The target was a type II toxin-antitoxin system RelE/ParE family toxin from Flavobacteriaceae.

Target sequence: MLTIKNYELTNEADADLDAIFDYTEKKHNQDQAILYLSNIEDLFFKLCKQPNLGRLRNDIKENLYSFPIQKHLVFYTIDINKLIIIRVLHGSRDMPKHLKPK

Starting nanobody (VHH), numbered sequentially along the chain: EVQLVESGGGVVQPGGSLRLSCAASGFDSDDYTSYWYRQAAGIERELIASISAGGRARYVDSVKGRFTISRDNSENTMYLQMNSLRAEDTGLYYCTAKDAWDPPDEPSEDDFYWGQGTLVTVSS

The two are predicted to dock like this:
């Protein structure tokens, strides 16, 4: 763990996490929602350490990356000293080709 | 080599407060996500609070607003501040830690390091 970069969430990604928490709580329970969310947040931490682990998704947007965790895909971009979490979407959803930039 | 040691448990009256500590050794606390669990007699352990490696805290509804989880990375110690204690808060409180750098696809309690527990008794 030589270099740790900060990550940031877009407003949309933050809302995605809230929705995942609510869904998991309703489907299972609050304990599982906390575990599920904390594990996704740990992935953000891992991606700061190894930002090139994700799949490059130039099919959606230039320099966009995706990485799967549990039943979701994390979409992110890499800035010079930080990682920007763009969206956290269910892995089975069709990703629209016109996903809004930024 | 990784060890977690809880302290600060005791007997307190309803409405009182306690502060639990969880001293970590064998790792840097800011590389781990940490959880507090509690277990009342005859009941399964329940997760009550978490603090991620990045510092985001989450709580179950039964303790939200009354309990605060925090971490002091310079002392390698996690805390649980418990206010407005109730009889149903009585139980054995465990601190736990999970490596934040390699999250599993399916997280479970099997991925955790566990402390030995500190007893909290809320009685009149």
């Amino acid at each position: 763990m030589l270099t740790i970069k900060n990550y940031e969430l877009t407003n949309e990604a933050d809302a995605d996490l809230d929705a995942i928490f609510d869904y998991t709580e309703k489907k299972h329970n609050q304990d599982q929602a906390i575990l599920y969310l904390s594990n996704i947040e740990d992935l953000f931490f891992k991606l700061c350490k190894q930002p090139n682990l994700g799949r490059l998704r130039n099919d959606i947007k230039e320099n966009l990356y995706s990485f799967p965790i549990q039943k979701h895909l994390v979409f992110y971009t890499i800035d010079i000293n930080k990682l920007i979490i763009i969206r956290v979407l269910h892995g089975s959803r069709d990703m629209p080709k016109h996903l809004k930039p930024k | 080599e990784v060890q977690l040691v809880e302290s600060g448990g005791g007997v307190v009256q309803p409405g009182g407060s306690l502060r639990l500590s969880c001293a970590a050794s064998g790792f840097d606390s800011d590389d781990y996500t940490s959880y507090w669990y509690r277990q009342a007699a005859g009941i399964e352990r329940e997760l009550i609070a978490s603090i991620s490696a990045g510092g985001r805290a989450r709580y179950v509804d039964s303790v939200k607003g009354r309990f605060t989880i925090s971490r002091d990375n310079s002392e390698n110690t996690m805390y649980l501040q418990m206010n407005s204690l109730r009889a149903e808060d009585t139980g054995l409180y465990y601190c736990t830690a999970k490596d934040a750098w390699d999250p599993p696809d399916e997280p479970s309690e099997d991925d955790f390091y566990w402390g030995q527990g500190t007893l909290v008794t809320v009685s009149s």

All structures and changes in binding described here were computed, not measured.

The first candidate carried Arg56→Asn + Asp102→Ile. In the starting nanobody, Arg56 (CDR2) formed salt bridges with target Asp14 and Glu41, and Asp102 (CDR3) formed one with target Lys46. Predicted affinity decreased sharply, and the starting design remained the template, the best design so far. No reliable binding mode emerged. Loss of charge pairing was a likely cause, although the two substitutions could not be separated.

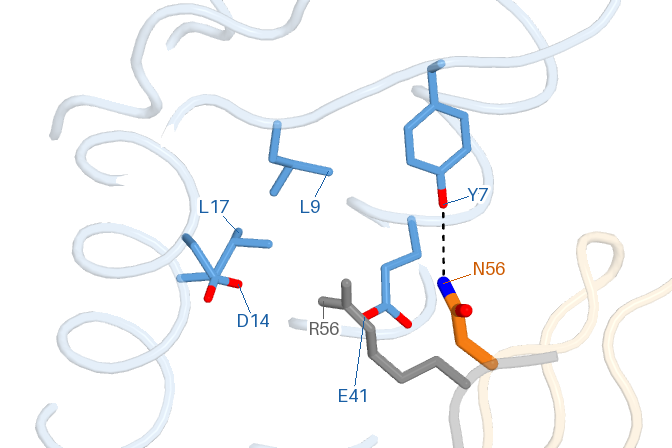
Arg56→Asn near target Asp14 and Glu41, with the old side chain in gray, the new one in orange and target residues in blue. In every panel, a dashed line is a polar contact in that particular model; the text goes by what most predictions agree on, which may be fewer bonds.

Tyr35→Leu altered a CDR1 residue that lay against target Leu35 and Ser38 and hydrogen-bonded to the latter. Predicted affinity was essentially unchanged, and the template was kept. The new leucine only grazed target Leu35, while binder Lys98 gained a hydrogen bond to Ser38, which may have offset the loss of the tyrosine hydroxyl.

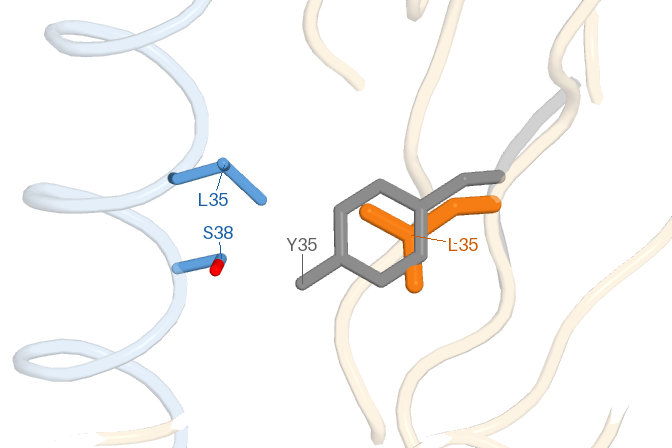
Binder Tyr35→Leu beside target Leu35 and Ser38.

In CDR3, Trp101→Leu replaced an indole that rested on target Phe45, Lys46 and Lys49. Predicted affinity increased, and this candidate became the template. Leu101 no longer reached Lys49 but retained the other contacts and made a backbone hydrogen bond to Lys46, while binder Asp31 came into contact with Phe45. A smaller hydrophobic side chain may have fitted more easily against the phenyl ring and the aliphatic stem of Lys46.

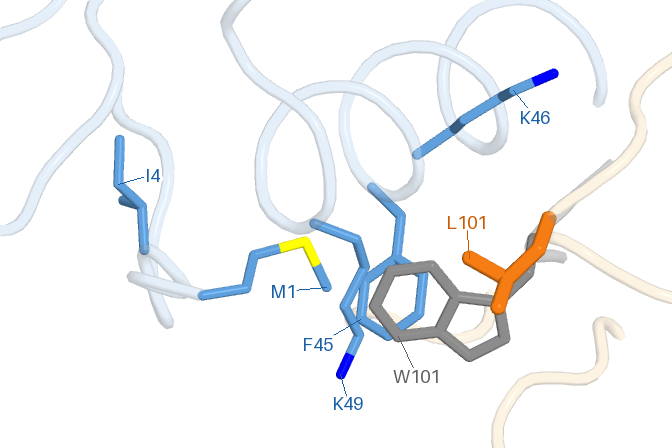
Trp101→Leu with target Phe45, Lys46 and Lys49.

Tyr35→Lys put a positive charge in place of the ring that contacted target Leu35 and Ser38. The result was a decrease in predicted affinity, and the substitution was dropped. Lysine scarcely reached target Leu35, and binder Phe112 and Leu101 lost their contacts with Leu35 and Lys46, respectively. A flexible, charged side chain was probably a poor neighbour for the target leucine.

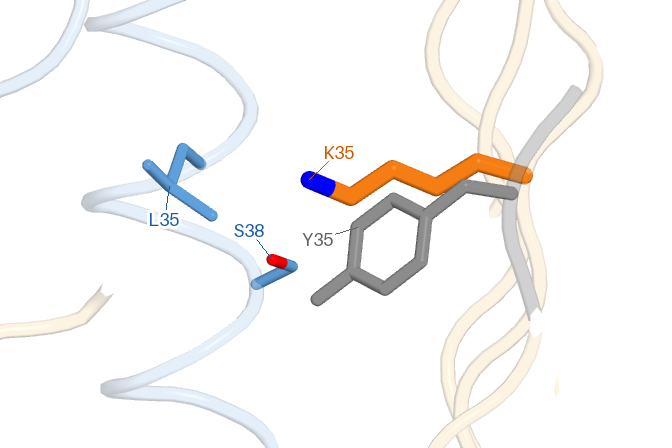
Binder Tyr35→Lys beside target Leu35 and Ser38.

Thr33→Asp + Asp105→Thr changed a CDR1 threonine that hydrogen-bonded to target Asp42 and a CDR3 aspartate that brushed target Ile69 and Gln70. Predicted affinity fell far below that of the template, which was retained. The complex could not be modelled with confidence. Repulsion between the new Asp33 and target Asp42 was a plausible cause, but neither substitution was examined alone.

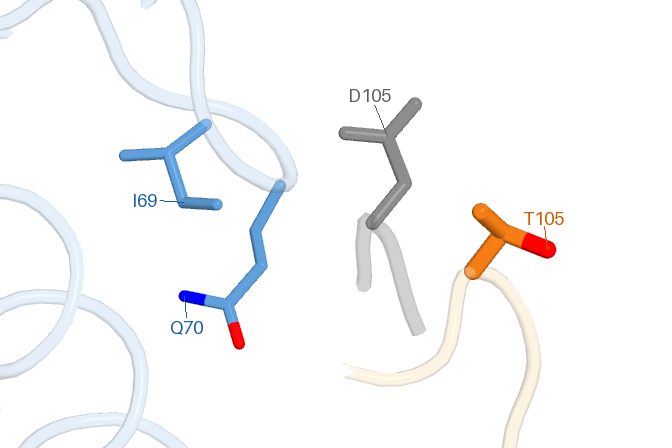
Asp105→Thr, superimposed on the template's pose, near target Ile69 and Gln70.

Thr33→Val + Tyr35→Ile exchanged two CDR1 side chains, hydrogen-bonded to target Asp42 and Ser38 respectively, for branched aliphatic ones. A large decrease in predicted affinity followed, and neither was kept. The nanobody found no convincing position on the target. Because leucine had been tolerated at position 35, loss of the Thr33 hydroxyl may have mattered, though a poor fit of isoleucine could not be excluded.

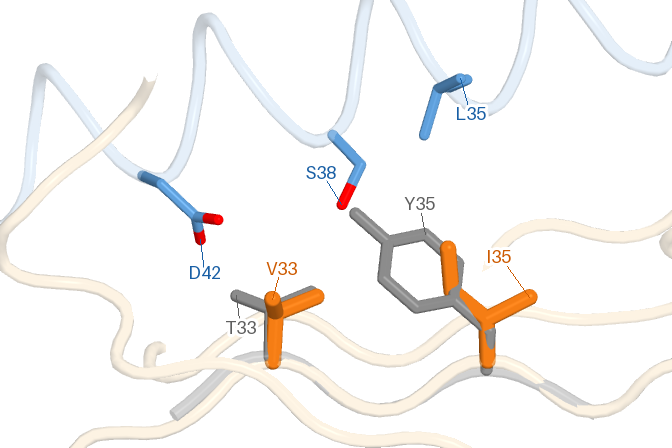
Thr33→Val + Tyr35→Ile with target Leu35, Ser38 and Asp42.

Asp105→Glu lengthened the acidic side chain that lay at the edge of target Ile69 and Gln70. With predicted affinity about level, the template stood. Glu105 hydrogen-bonded to the Gln70 backbone, but binder Arg56 sat less closely against target Glu41, and Leu101 traded target Lys46 for Lys49. These gains and losses may have cancelled.

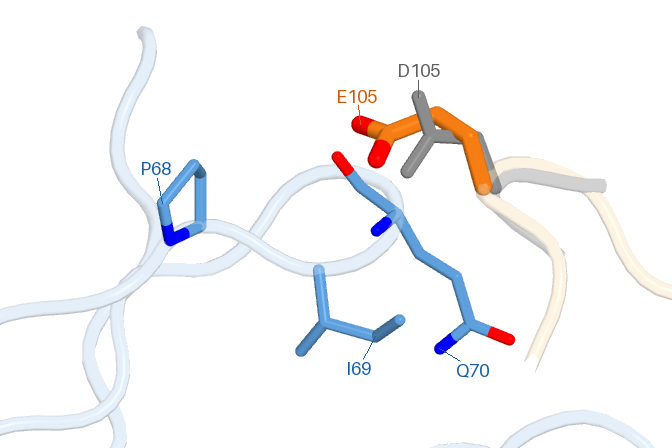
Asp105→Glu alongside target Pro68, Ile69 and Gln70.

Pro107→Phe replaced a CDR3 proline seated against target Leu35, Asn39 and Gln70. Predicted affinity decreased, so proline was retained. The phenyl ring lay instead against target Gln32 and Tyr36. Among other shifts, framework Leu47 lost its backbone hydrogen bond to target Asp31, and binder Pro103 parted from target Leu43. The compact, rigid proline probably helped to seat the loop.

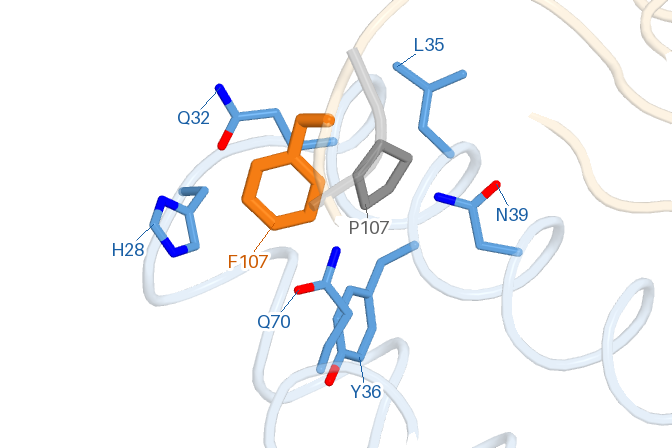
Pro107→Phe among target Gln32, Leu35, Tyr36, Asn39 and Gln70.

In CDR1, Asp31→Leu made the binder residue adjoining target Phe45 hydrophobic. This had no appreciable effect on predicted affinity and was not adopted. Leucine touched the same ring, while binder Arg56 loosened against target Glu41. The position appeared to have little preference between the two side chains.

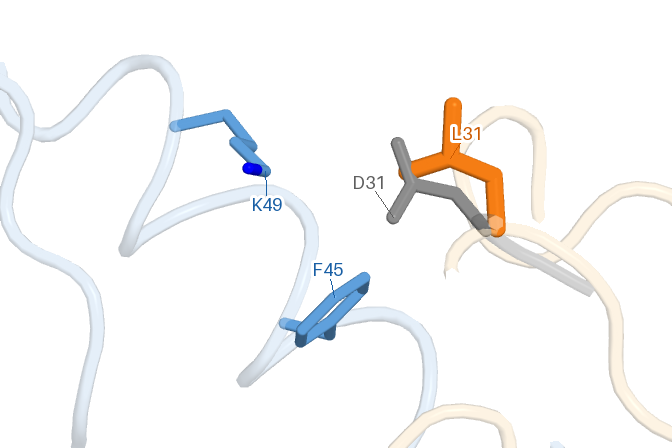
Binder Asp31→Leu near target Phe45 and Lys49.

Pro103→Val altered a CDR3 residue in contact with target Asp42, Leu43 and Lys46. An increase in predicted affinity made this candidate the template, now carrying Leu101 and Val103. Valine touched the same residues, while binder Arg58 and Ala100 lost contact with target Ile34 and Asp42, respectively. These changes did not explain the gain, though valine may have fitted the helix surface better or relaxed the loop.

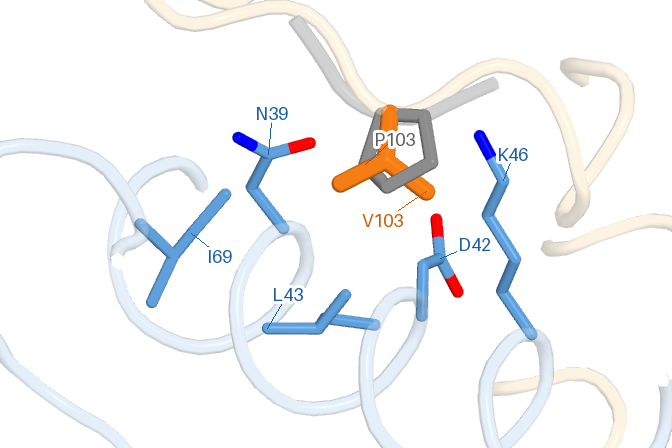
Pro103→Val against target Asp42, Leu43 and Lys46.

Arg56→Lys conserved the charge of the CDR2 residue that bridged target Asp14 and Glu41. Predicted affinity hardly moved, and arginine stayed. Lysine formed neither salt bridge and only skimmed Glu41, while binder Arg58 regained target Ile34. The bridges therefore seemed dispensable, perhaps because a positive charge near this acidic patch sufficed.

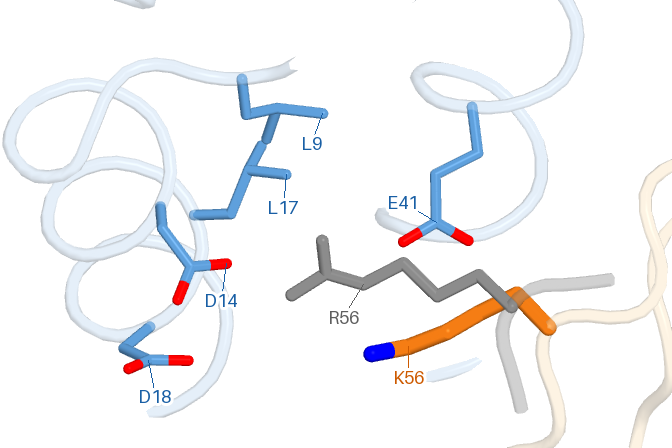
Arg56→Lys facing target Asp14, Asp18 and Glu41.

The next candidate combined Ser52→Thr + Glu106→Pro. Ser52 (CDR2) had only marginal contact with target Tyr7 and Asp42, and Glu106 (CDR3) had no lasting partner. Predicted affinity increased, and both substitutions entered the template. Thr52 settled against target Ser38, whereas Pro106 merely grazed target Gln70. Binder Asp105 now lay against Gln70 and hydrogen-bonded to its backbone, and Glu109 reached target Leu35. The added methyl group or a stiffer loop could have helped, but this candidate alone could not distinguish them.

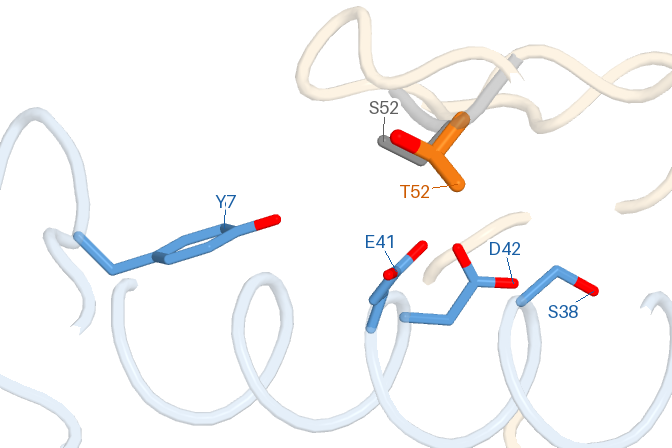
Ser52→Thr with target Tyr7, Ser38 and Asp42.

Pro106→Glu restored the original residue where proline lightly touched target Gln70. Predicted affinity held steady, and the template kept Pro106. Glutamate again had no stable partner, and binder Glu109 left target Leu35. Since Thr52 was still present, the preceding gain most likely came from that residue and its fit against target Ser38.

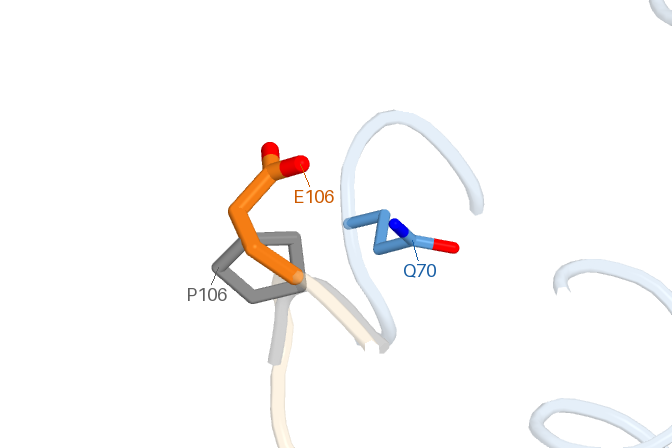
Pro106→Glu near target Gln70.

Pro106→Tyr placed an aromatic ring at the same position on the fringe of target Gln70. The candidate roughly matched the template in predicted affinity and was set aside. Tyrosine made fuller contact with Gln70, but binder Val103, Asp105 and Glu109 drew away from target Asn39, Gln70 and Leu35, respectively. Position 106 thus appeared permissive.

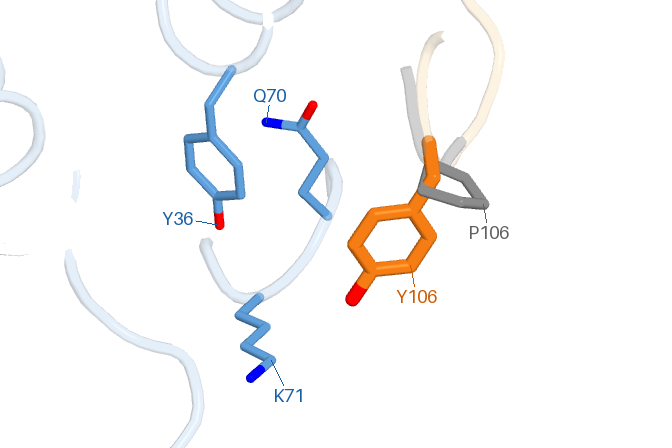
Pro106→Tyr with target Tyr36, Gln70 and Lys71.

Phe112→Leu shrank a CDR3 side chain that leaned on target Leu35. No clear change in predicted affinity resulted, and phenylalanine was kept. Leu112 made no persistent contact, and binder Glu109 also lost Leu35, suggesting that both interactions contributed little.

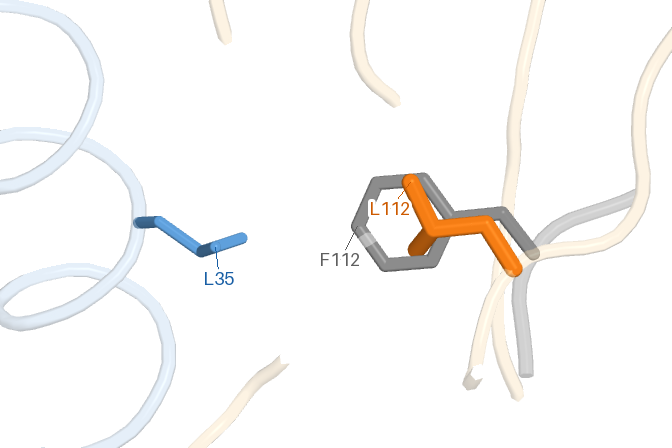
Phe112→Leu beside target Leu35.

Asp105→Glu was revisited in the current template, where aspartate already touched target Gln70 and hydrogen-bonded to its backbone. Predicted affinity was again unaffected, leaving Asp105 in place. Glutamate preserved both interactions and also reached target Ile69, so either acid apparently served.

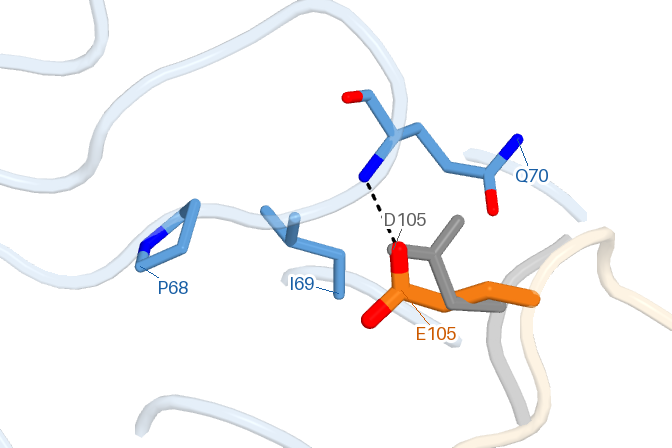
Asp105→Glu next to target Pro68, Ile69 and Gln70.

Tyr35→Asp introduced a short acidic side chain where tyrosine covered target Leu35 and hydrogen-bonded to Ser38. Predicted affinity decreased steeply, and the template was unchanged. Asp35 did not stably engage the target. Binder Asp31 and Leu101 both lost target Phe45, and Val103 lost target Leu43. A carboxylate was probably costly to bury here and too short to replace the ring, with effects that spread along the helix.

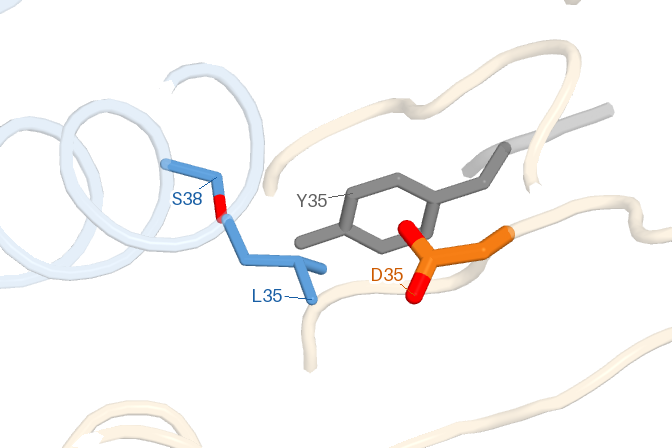
Binder Tyr35→Asp beside target Leu35 and Ser38.

Leu101→Trp returned the original residue to the site where leucine contacted target Phe45 and Lys46. This lowered predicted affinity, and leucine was retained. Tryptophan kept both contacts and added target Lys49, so the contacts alone did not account for the decrease. The result agreed with the earlier forward substitution and suggested that the bulky indole fitted less comfortably.

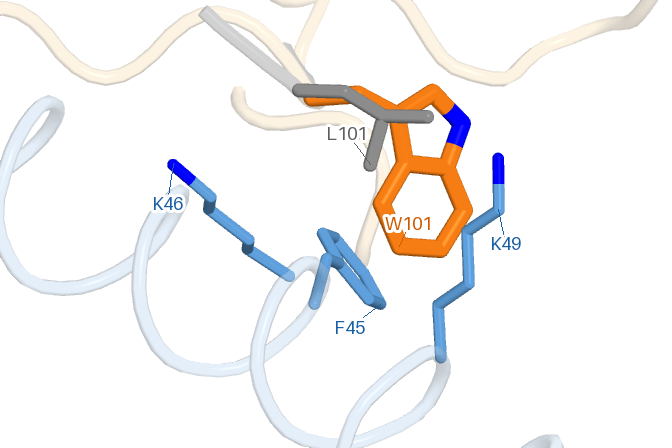
Leu101→Trp with target Phe45, Lys46 and Lys49.

Tyr59→Leu + Pro104→His changed a CDR2 residue in glancing contact with target Ile34 and a CDR3 residue whose backbone hydrogen-bonded to target Asn39. Predicted affinity remained similar, and the pair was not carried forward. Both interactions persisted, presumably because the first was peripheral and the second did not require a particular side chain.

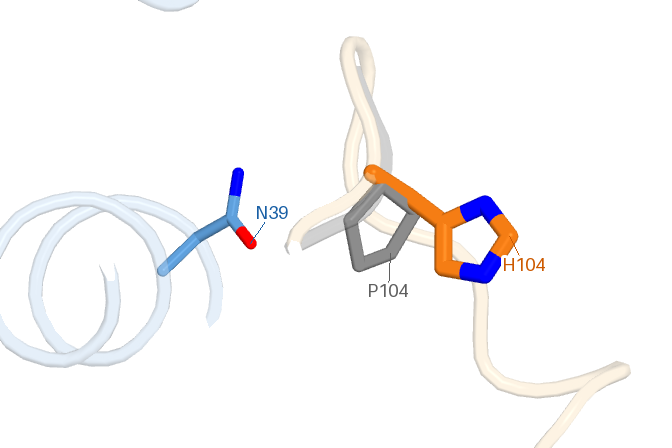
Pro104→His near target Asn39.

The best design overall carried Ser52→Thr + Trp101→Leu + Pro103→Val + Glu106→Pro. Its predicted affinity was far higher than that of the starting nanobody, and its interface was modelled with moderate confidence.

Final sequence: EVQLVESGGGVVQPGGSLRLSCAASGFDSDDYTSYWYRQAAGIERELIASITAGGRARYVDSVKGRFTISRDNSENTMYLQMNSLRAEDTGLYYCTAKDALDVPDPPSEDDFYWGQGTLVTVSS

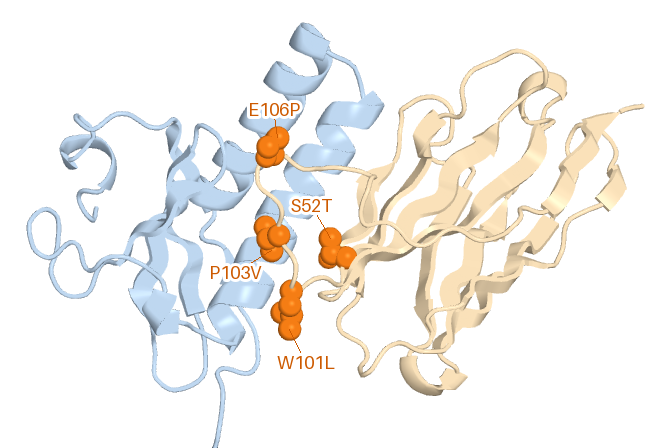
The final complex, with the target in pale blue, the binder in pale orange and side chains that differ from the start as orange spheres.

Taken together, the predictions favored a binder that covered the target helix from Ile34 to Lys46 with modestly sized side chains. The clearest preferences were for leucine over tryptophan at binder position 101, against target Phe45 and Lys46, and for valine over proline at 103, against target Asn39, Asp42, Leu43 and Lys46. Threonine was favored at 52, against target Ser38, and proline over phenylalanine at 107. Binder position 35 accepted tyrosine or leucine opposite target Leu35.

Around these contacts, the favored designs complemented the target's acidic residues, with Thr33 and Lys98 at Asp42, Arg58 at Glu41, and arginine or lysine at 56 near Asp14 and Glu41. Evidence that positions 33 and 56 needed this chemistry came from double substitutions, and Arg58, Lys98 and the framework contacts of Leu47, Val60 and Asp61 were never varied. Binder positions 31, 59, 104, 106 and 112 tolerated the replacements tried, and 105 accepted either acid. The predictions argued against a charge of either sign at binder position 35, against large aromatic rings at 101 and 107 and, more tentatively, against removing the Thr33 hydroxyl or neutralizing positions 56 and 102 together.